# Designing a minibinder against a bacterial ATPase

The target is a bacterial protein annotated as an ATPase. Its binding site is a groove with a floor of β-strands, bordered by helices and loops. The binder is a three-helix protein of 67 residues whose first helix lies along that groove.

Target sequence: MANKTVVIAEPNKQELFITREFDVPRELVFNAHVDPDQYVQWVGPNDLEMSIQKLDARDGGTFEFTHTRGGHSYRFFGSYHEVLKNERIIGTFEFDGLPERGHVILGKTTFEELPNGRSRLVHQSVFMSVADRDGMVQSGMERGVREGYEKLDKLFAQMQEPNTASA

Starting binder: MAMSKREMFALVVGIGVLYFARIGDEEAFMDWLEEMAEFFGISEEEREEIRREFRERFREYRREARR

In silico complex, binder last:
């Protein structure tokens, strides 16, 4: 049975919340957010010629990566306000290919332990305006979030080989 | 925070339509939308629906901006 992705976007607010449970310990979920080799497997496919200029996941660090497809390159970047190992990440995110700068998103991702070796991710995004938040929500973001976490499930399944039927 | 490719598409076009509606250049918006859909790997089947939806959304925002 697949774990459900829940997106909550209350009317007239600049924020939204996402929650998702995983069938792995929170350490694995946290590592998938800060380890470049894992990050690229569920966030963006390597067939986009992803180039990571920096992924410095620590208090006061920054990240910057570029995706290239068909002769077009686009930059994504942000900063880390707080990276608390296995517990919480607070940072910013901006896409540099919008026609104007300044549409920054502040995100907080909290990683919680659940019984039986499971975990829960709680993410809060705060946008610069209600219009920015509504624009993203109304453009199919929930599908994208769900699909991304489904890819993350596949990554975890590869790490946790369940079959020991021999011998 | 990490965003999937499809999630990033939603962010980009959802905010981008606001800018282009403020400018009032529908042709430039639809060209840019197509470029973003191609870049983010949106299927040809889904692209037809996206073009229709976002043209309507652009025009709605455009009507509001003229007030």
């Amino acid at each position: 049975m697949a774990n459900k992705t829940v997106v909550i976007a209350e009317p007239n607010k600049q924020e939204l919340f996402i929650t998702r449970e995983f069938d792995v310990p929170r350490e694995l979920v946290f590592n998938a957010h800060v380890d470049p080799d894992q990050y690229v497997q569920w966030v963006g496919p390597n067939d986009l010629e992803m180039s990571i200029q920096k992924l410095d996941a620590r208090d006061g660090g920054t990240f910057e990566f570029t995706h290239t497809r068909g002769g077009h390159s686009y930059r994504f970047f942000g900063s880390y306000h707080e990276v608390l190992k296995n517990e919480r990440i607070i940072g910013t995110f901006e896409f540099d290919g919008l026609p104007e700068r300044g549409h920054v998103i502040l995100g907080k991702t909290t990683f919680e332990e659940l019984p039986n070796g499971r975990s829960r991710l709680v993410h809060q995004s705060v946008f610069m305006s209600v219009a920015d938040r509504d624009g993203m929500v109304q453009s199919g973001m929930e599908r994208g979030v769900r699909e991304g976490y489904e890819k993350l499930d596949k990554l975890f399944a590869q790490m946790q080989e369940p079959n020991t039927a021999s011998a | 925070m990490a965003m999937s490719k499809r999630e990033m598409f939603a962010l980009v076009v959802g905010i981008g339509v606001l800018y282009f509606a403020r400018i009032g250049d529908e042709e430039a918006f639809m060209d840019w939308l197509e470029e973003m859909a191609e870049f983010f790997g949106i299927s040809e089947e889904e692209r037809e629906e996206i073009r229709r939806e976002f043209r309507e959304r652009f025009r709605e925002y455009r009507r509001e901006a003229r007030r």

All structures and binding effects here are computational predictions, not measurements. Each design mutates the template, meaning the best binder so far, and is compared with it.

## Helix 1 and the groove

Design 1 combines M8Q and E53S. Binder M8 packs on target F76, while E53 only grazes target Q138. After these mutations, the binder is predicted to show a large gain in affinity, and it becomes the template. Q8 packs on target F65 and F76 and hydrogen-bonds to H67 and the V43 backbone, whereas S53 makes no lasting contact. An amide plausibly suits this partly polar pocket, though neither mutation is tested alone.

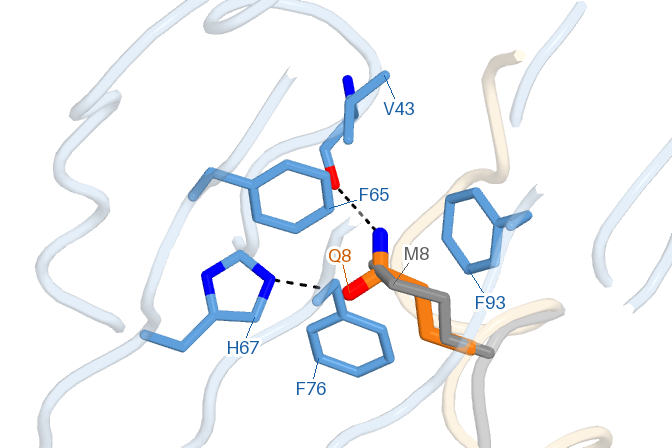
M8Q beside target V43, F65, H67 and F76, with the old side chain gray, the new one orange and the target's residues blue. Only one of the repeated predictions is pictured each time, with dashes for its possible hydrogen bonds; the discussion ignores those that don't recur across predictions.

Design 2, R6I, replaces an arginine that packs on target G144 near the like-charged R143. The expected effect is that binding gets weaker. I6 still touches G144, but binder M1 loses its packing on target F93, I105 and H123. That disturbance may outweigh any relief from charge repulsion.

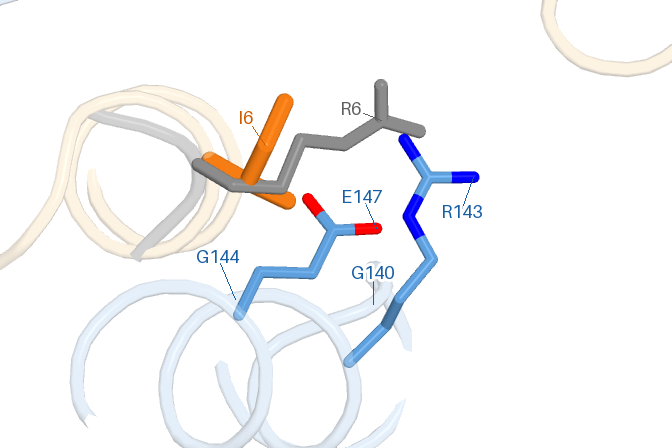
R6I with target R143, G144 and E147.

Design 3, Y19I, changes a tyrosine resting on target P99 and E100. In simulations of the complex, the variant is predicted to bind more favorably, and it becomes the template. I19 keeps both contacts and adds target L98 and H103, suggesting that a compact, branched side chain fits this loop better than a ring.

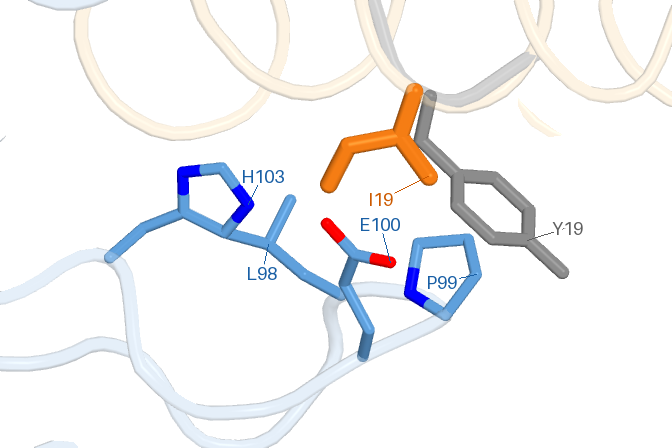
Y19I with target L98, P99, E100 and H103.

Design 4, I15S, shrinks a residue that packs on target L98, H103 and D132. The modelled binder appears to bind about as tightly, so the template stays. S15 loses L98 but keeps H103 and hydrogen-bonds to D132, perhaps trading nonpolar packing for a polar contact of similar worth.

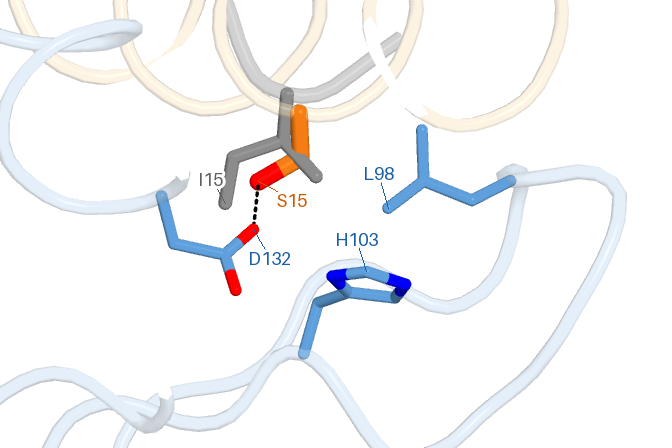
I15S with target L98, H103 and D132.

## The flanking helices and the walls of the site

Design 5 is R57L, in helix 3. The arginine packs on target Q138 and hydrogen-bonds to S139 and the backbones of G135 and Q138. After this mutation, the binder is expected to lose affinity. L57 merely brushes Q138 and has no side-chain donors, which probably explains the loss.

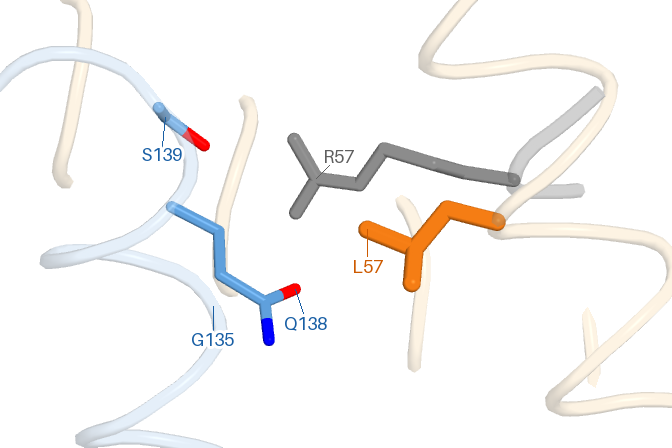
R57L with target G135, Q138 and S139.

Design 6 pairs E7F with F39Y. Binder E7 packs on target G144 and V145. Binder F39 nestles among target L48, H67, T68, R69, H72 and Y74, with a backbone hydrogen bond to R69. The predicted effect is much weaker binding. F7 adds target M136 and M141, while the new tyrosine hydrogen-bonds to the H67 and Y74 backbones but leaves L48, T68 and R69. Either larger side chain could be upsetting the fit.

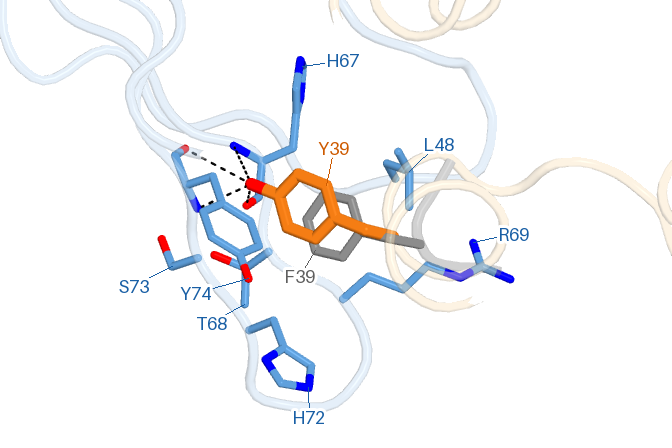
F39Y with target L48, H67, T68, R69, H72 and Y74.

Design 7 combines I50N and F54V. Binder I50 has no persistent target contact, and F54 just reaches target S139. In simulations, this variant is predicted to bind less favorably. Neither new residue holds a contact, and binder R57 loses its bond to the target Q138 backbone. The effect may be indirect, through the positioning of helix 3.

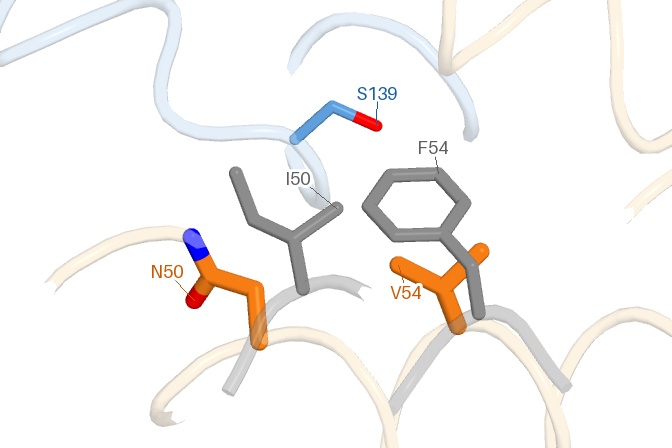
I50N and F54V, with target S139.

## The 95–103 region and the groove floor

Design 8, W32Y, alters a helix 2 tryptophan that packs on target L98. The modelled binder appears to bind just as tightly, and the template is kept. Y32 only skims target F95, G97 and L98, so tryptophan's firmer contact seems to contribute little.

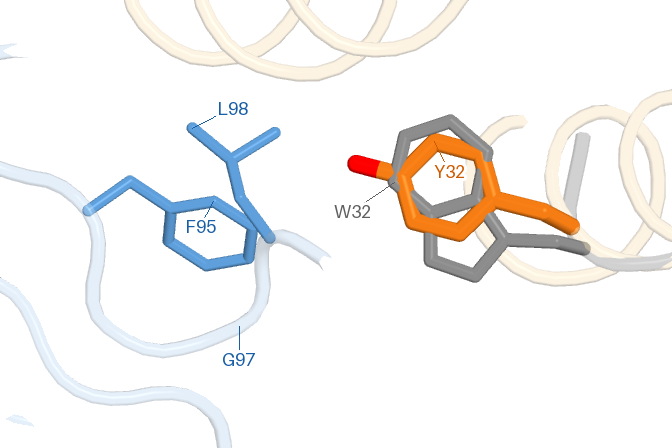
W32Y with target F95, G97 and L98.

Design 9, I19R, replaces the isoleucine against target L98, P99, E100 and H103. After this mutation, the binder shows a predicted loss in affinity. R19 forms a salt bridge with E100 and a hydrogen bond to H103 but leaves L98. These polar bonds may not repay the cost of desolvating and ordering a long, charged side chain.

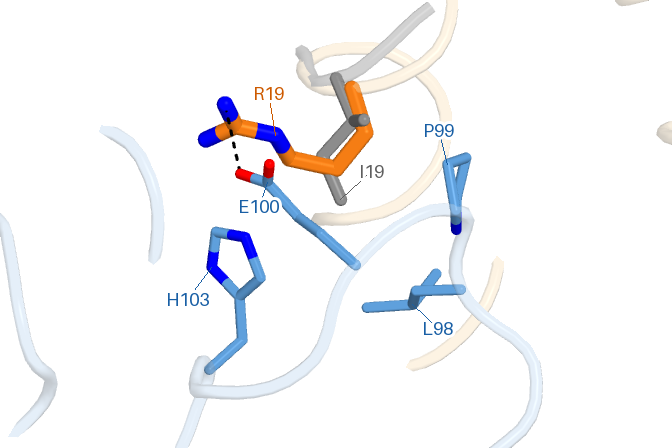
I19R with target L98, P99, E100 and H103.

Design 10 pairs L11E with F40Q. Binder L11 packs on target F93, I105 and M136, while F40 lightly touches target L48, R69 and F76. The expected effect is that binding gets far weaker. The variant cannot be placed reliably on the target, so its contacts are unknown. Burying a charge in the nonpolar pocket of L11 is a plausible cause, although F40Q may contribute.

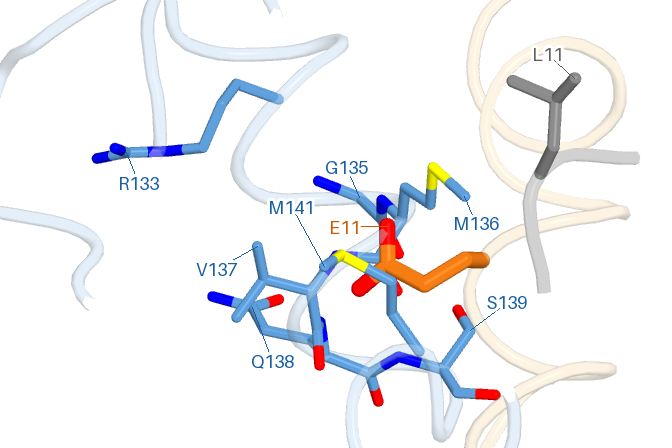
L11E laid onto the template's pose, with target G135, M136, S139 and M141.

## The edges of the groove

Design 11, A10D, changes an alanine tucked against target S139 and M141. In the modelled complex, the variant is predicted to bind less favorably. D10 touches the same residues, but binder Q8 and R57 lose their bonds to the backbones of target V43 and Q138, respectively. A larger side chain here may nudge the binder out of place.

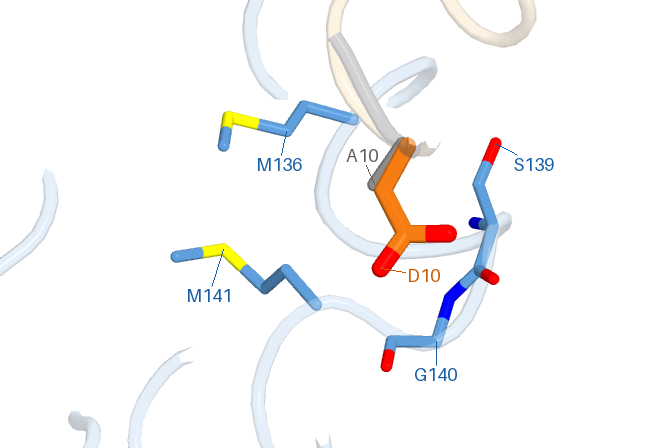
A10D with target S139, G140 and M141.

Design 12 combines R6N and I19V. Binder R6 sits by target R143 and G144, and I19 covers target L98, P99, E100 and H103. The modelled binder appears to bind about equally well, leaving the template unchanged. N6 hydrogen-bonds to target E147, and V19 keeps all its partners except L98. Unless the effects cancel, a polar residue at 6 and a smaller branched one at 19 both seem acceptable.

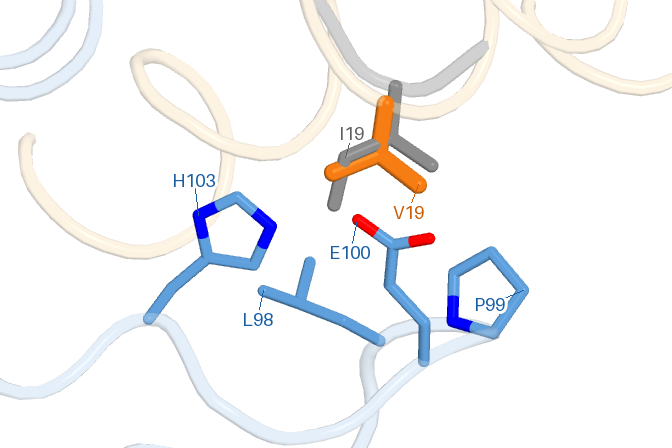
I19V with target L98, P99, E100 and H103.

Design 13 pairs I19T with F20Y, changing the same isoleucine and a phenylalanine that packs on target P99. After these mutations, the binder is predicted to match the template in affinity, and neither is kept. T19 retains target P99, E100 and H103, and Y20 stays on P99. Threonine is also β-branched, which suggests that shape matters more at 19 than reaching L98.

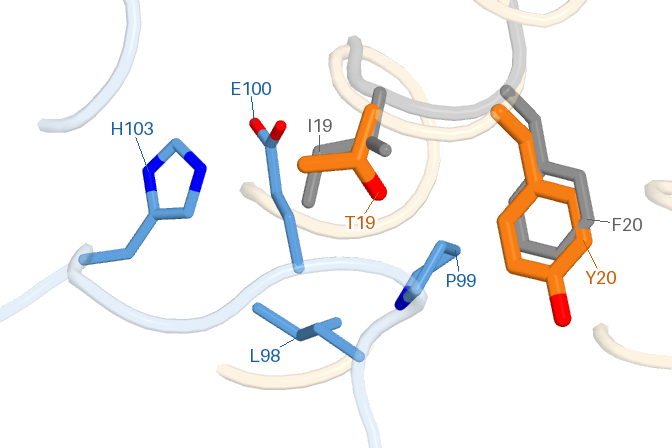
I19T and F20Y with target L98, P99, E100 and H103.

## Helix 2 and the 67–76 hairpin

Design 14, F40M, replaces the ring that grazes target L48, R69 and F76. Binding is expected to get neither stronger nor weaker, so the template stands. M40 packs on target H67 and F76, but binder F39 loses L48 and R69. The gains and losses may offset each other.

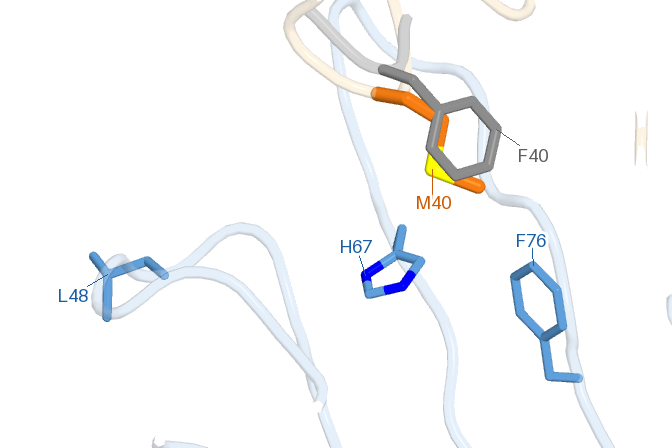
F40M with target L48, H67 and F76.

Design 15 combines F39W and F40L. Binder F39 fits between target L48 and the hairpin, with F40 loosely engaged alongside. In simulations, the variant is predicted to bind far less favorably. W39 reaches target F76 and F95 and hydrogen-bonds to the H67 backbone but gives up L48, T68 and R69, while L40 scarcely meets L48. The tyrosine in design 6 loses the same partners, hinting that this pocket suits phenylalanine, though both designs carry a second mutation.

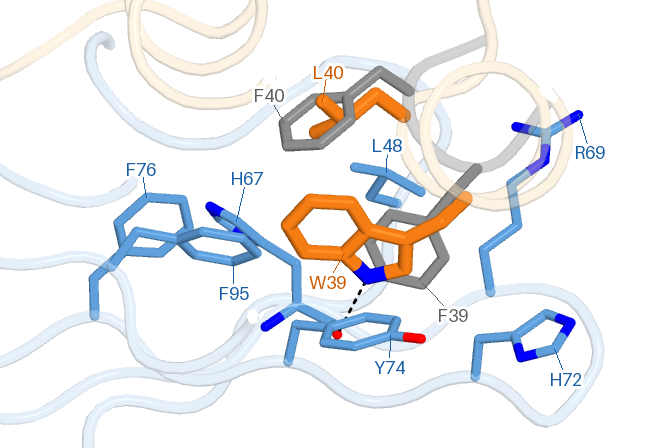
F39W and F40L with target L48, H67, R69, F76 and F95.

## The start of helix 1 and the flanks

Design 16, A10Q, lengthens the alanine facing target S139 and M141. The modelled binder appears to bind much less tightly. Q10 adds hydrogen bonds with target S139 and G140, but binder R57 loses its bonds to G135 and S139. As with aspartate, extra bulk seems to disrupt the neighboring arginine's hold.

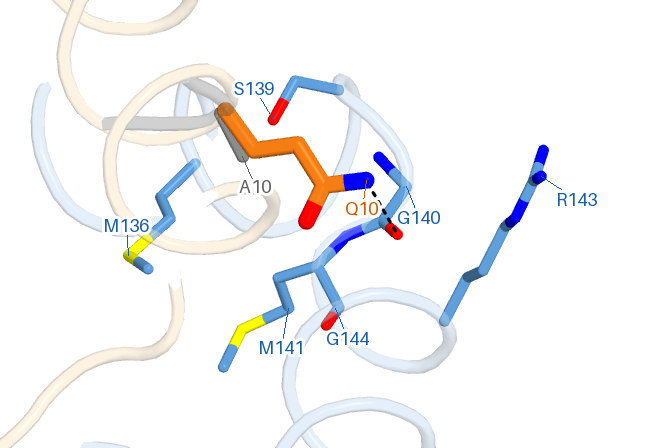
A10Q with target S139, G140 and M141.

Design 17, K5P, replaces a lysine that packs on target P45 and forms a salt bridge with D47. After this mutation, the binder shows a predicted gain in affinity and becomes the template. P5 gives up the salt bridge and packs on target V43, G44 and P45. Proline is well tolerated in a helix's first turn, and its rigid ring may steady this close fit.

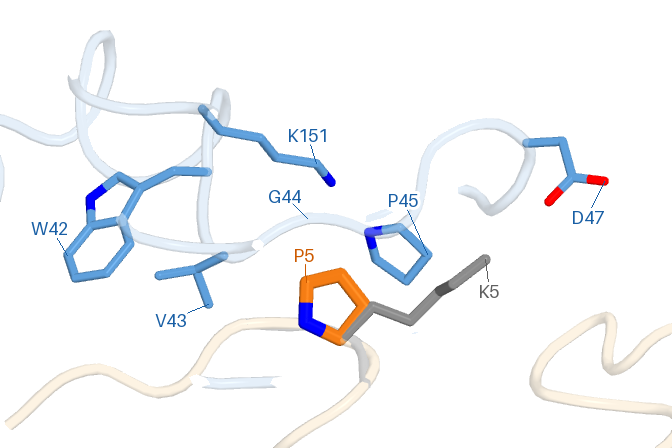
K5P with target V43, G44, P45 and D47.

Design 18 combines W32Y and I50N. Binder W32 packs on target L98, and I50 has no regular partner. The expected effect on binding is negligible, and the template is retained. Y32 again skims target F95, G97 and L98, and N50 stays clear of the target. This points to F54V as the likelier cause of the predicted loss in design 7.

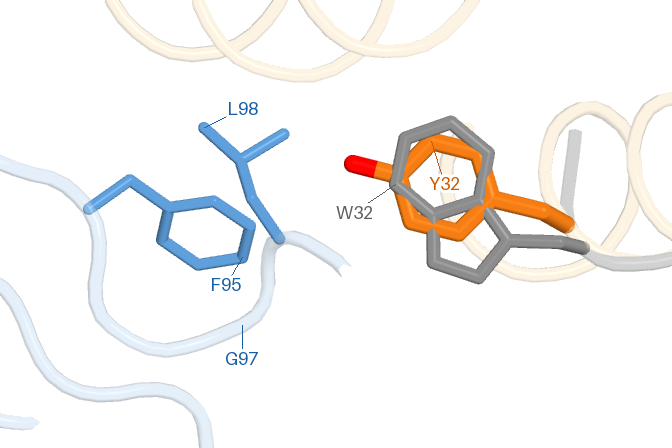
W32Y with target F95, G97 and L98.

Design 19, F54W, enlarges the ring that just reaches target S139. In simulations, the variant is predicted to bind less favorably. W54 packs on S139, but binder R57 loses its bonds to target G135 and S139. With valine also implicated, phenylalanine may be the size that best positions R57.

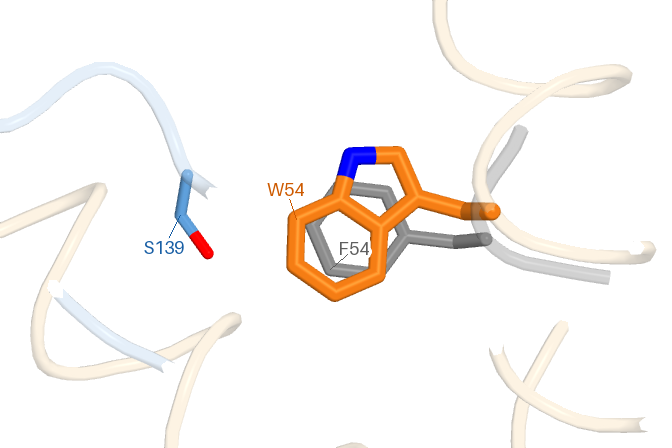
F54W with target S139.

## What the target wants

The best binder is design 17, which carries K5P, M8Q, Y19I and E53S and is predicted to bind far better than the start.

Final binder: MAMSPREQFALVVGIGVLIFARIGDEEAFMDWLEEMAEFFGISEEEREEIRRSFRERFREYRREARR

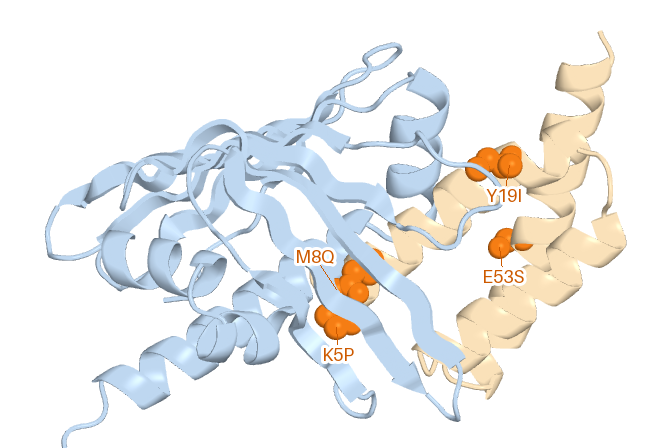
The final complex, with the target pale blue, the binder pale orange and the side chains that differ from the start as orange spheres.

Along binder helix 1, the predictions favor proline at 5, a polar residue at 6, alanine at 10 and a compact β-branched residue at 19. Paired mutations also support glutamine at 8, bonding to target V43 and H67, and leucine at 11 in the nonpolar pocket. On the flanks, the predictions favor arginine at 57, phenylalanine at 54 and, less certainly, phenylalanine at 39. Positions 15, 32 and 40 tolerate serine, tyrosine and methionine, respectively.

The models argue against extra bulk at 10, arginine or tyrosine at 19, and probably charge at 11 or larger rings at 39. New contacts tend not to help when they displace those of binder F39 or R57.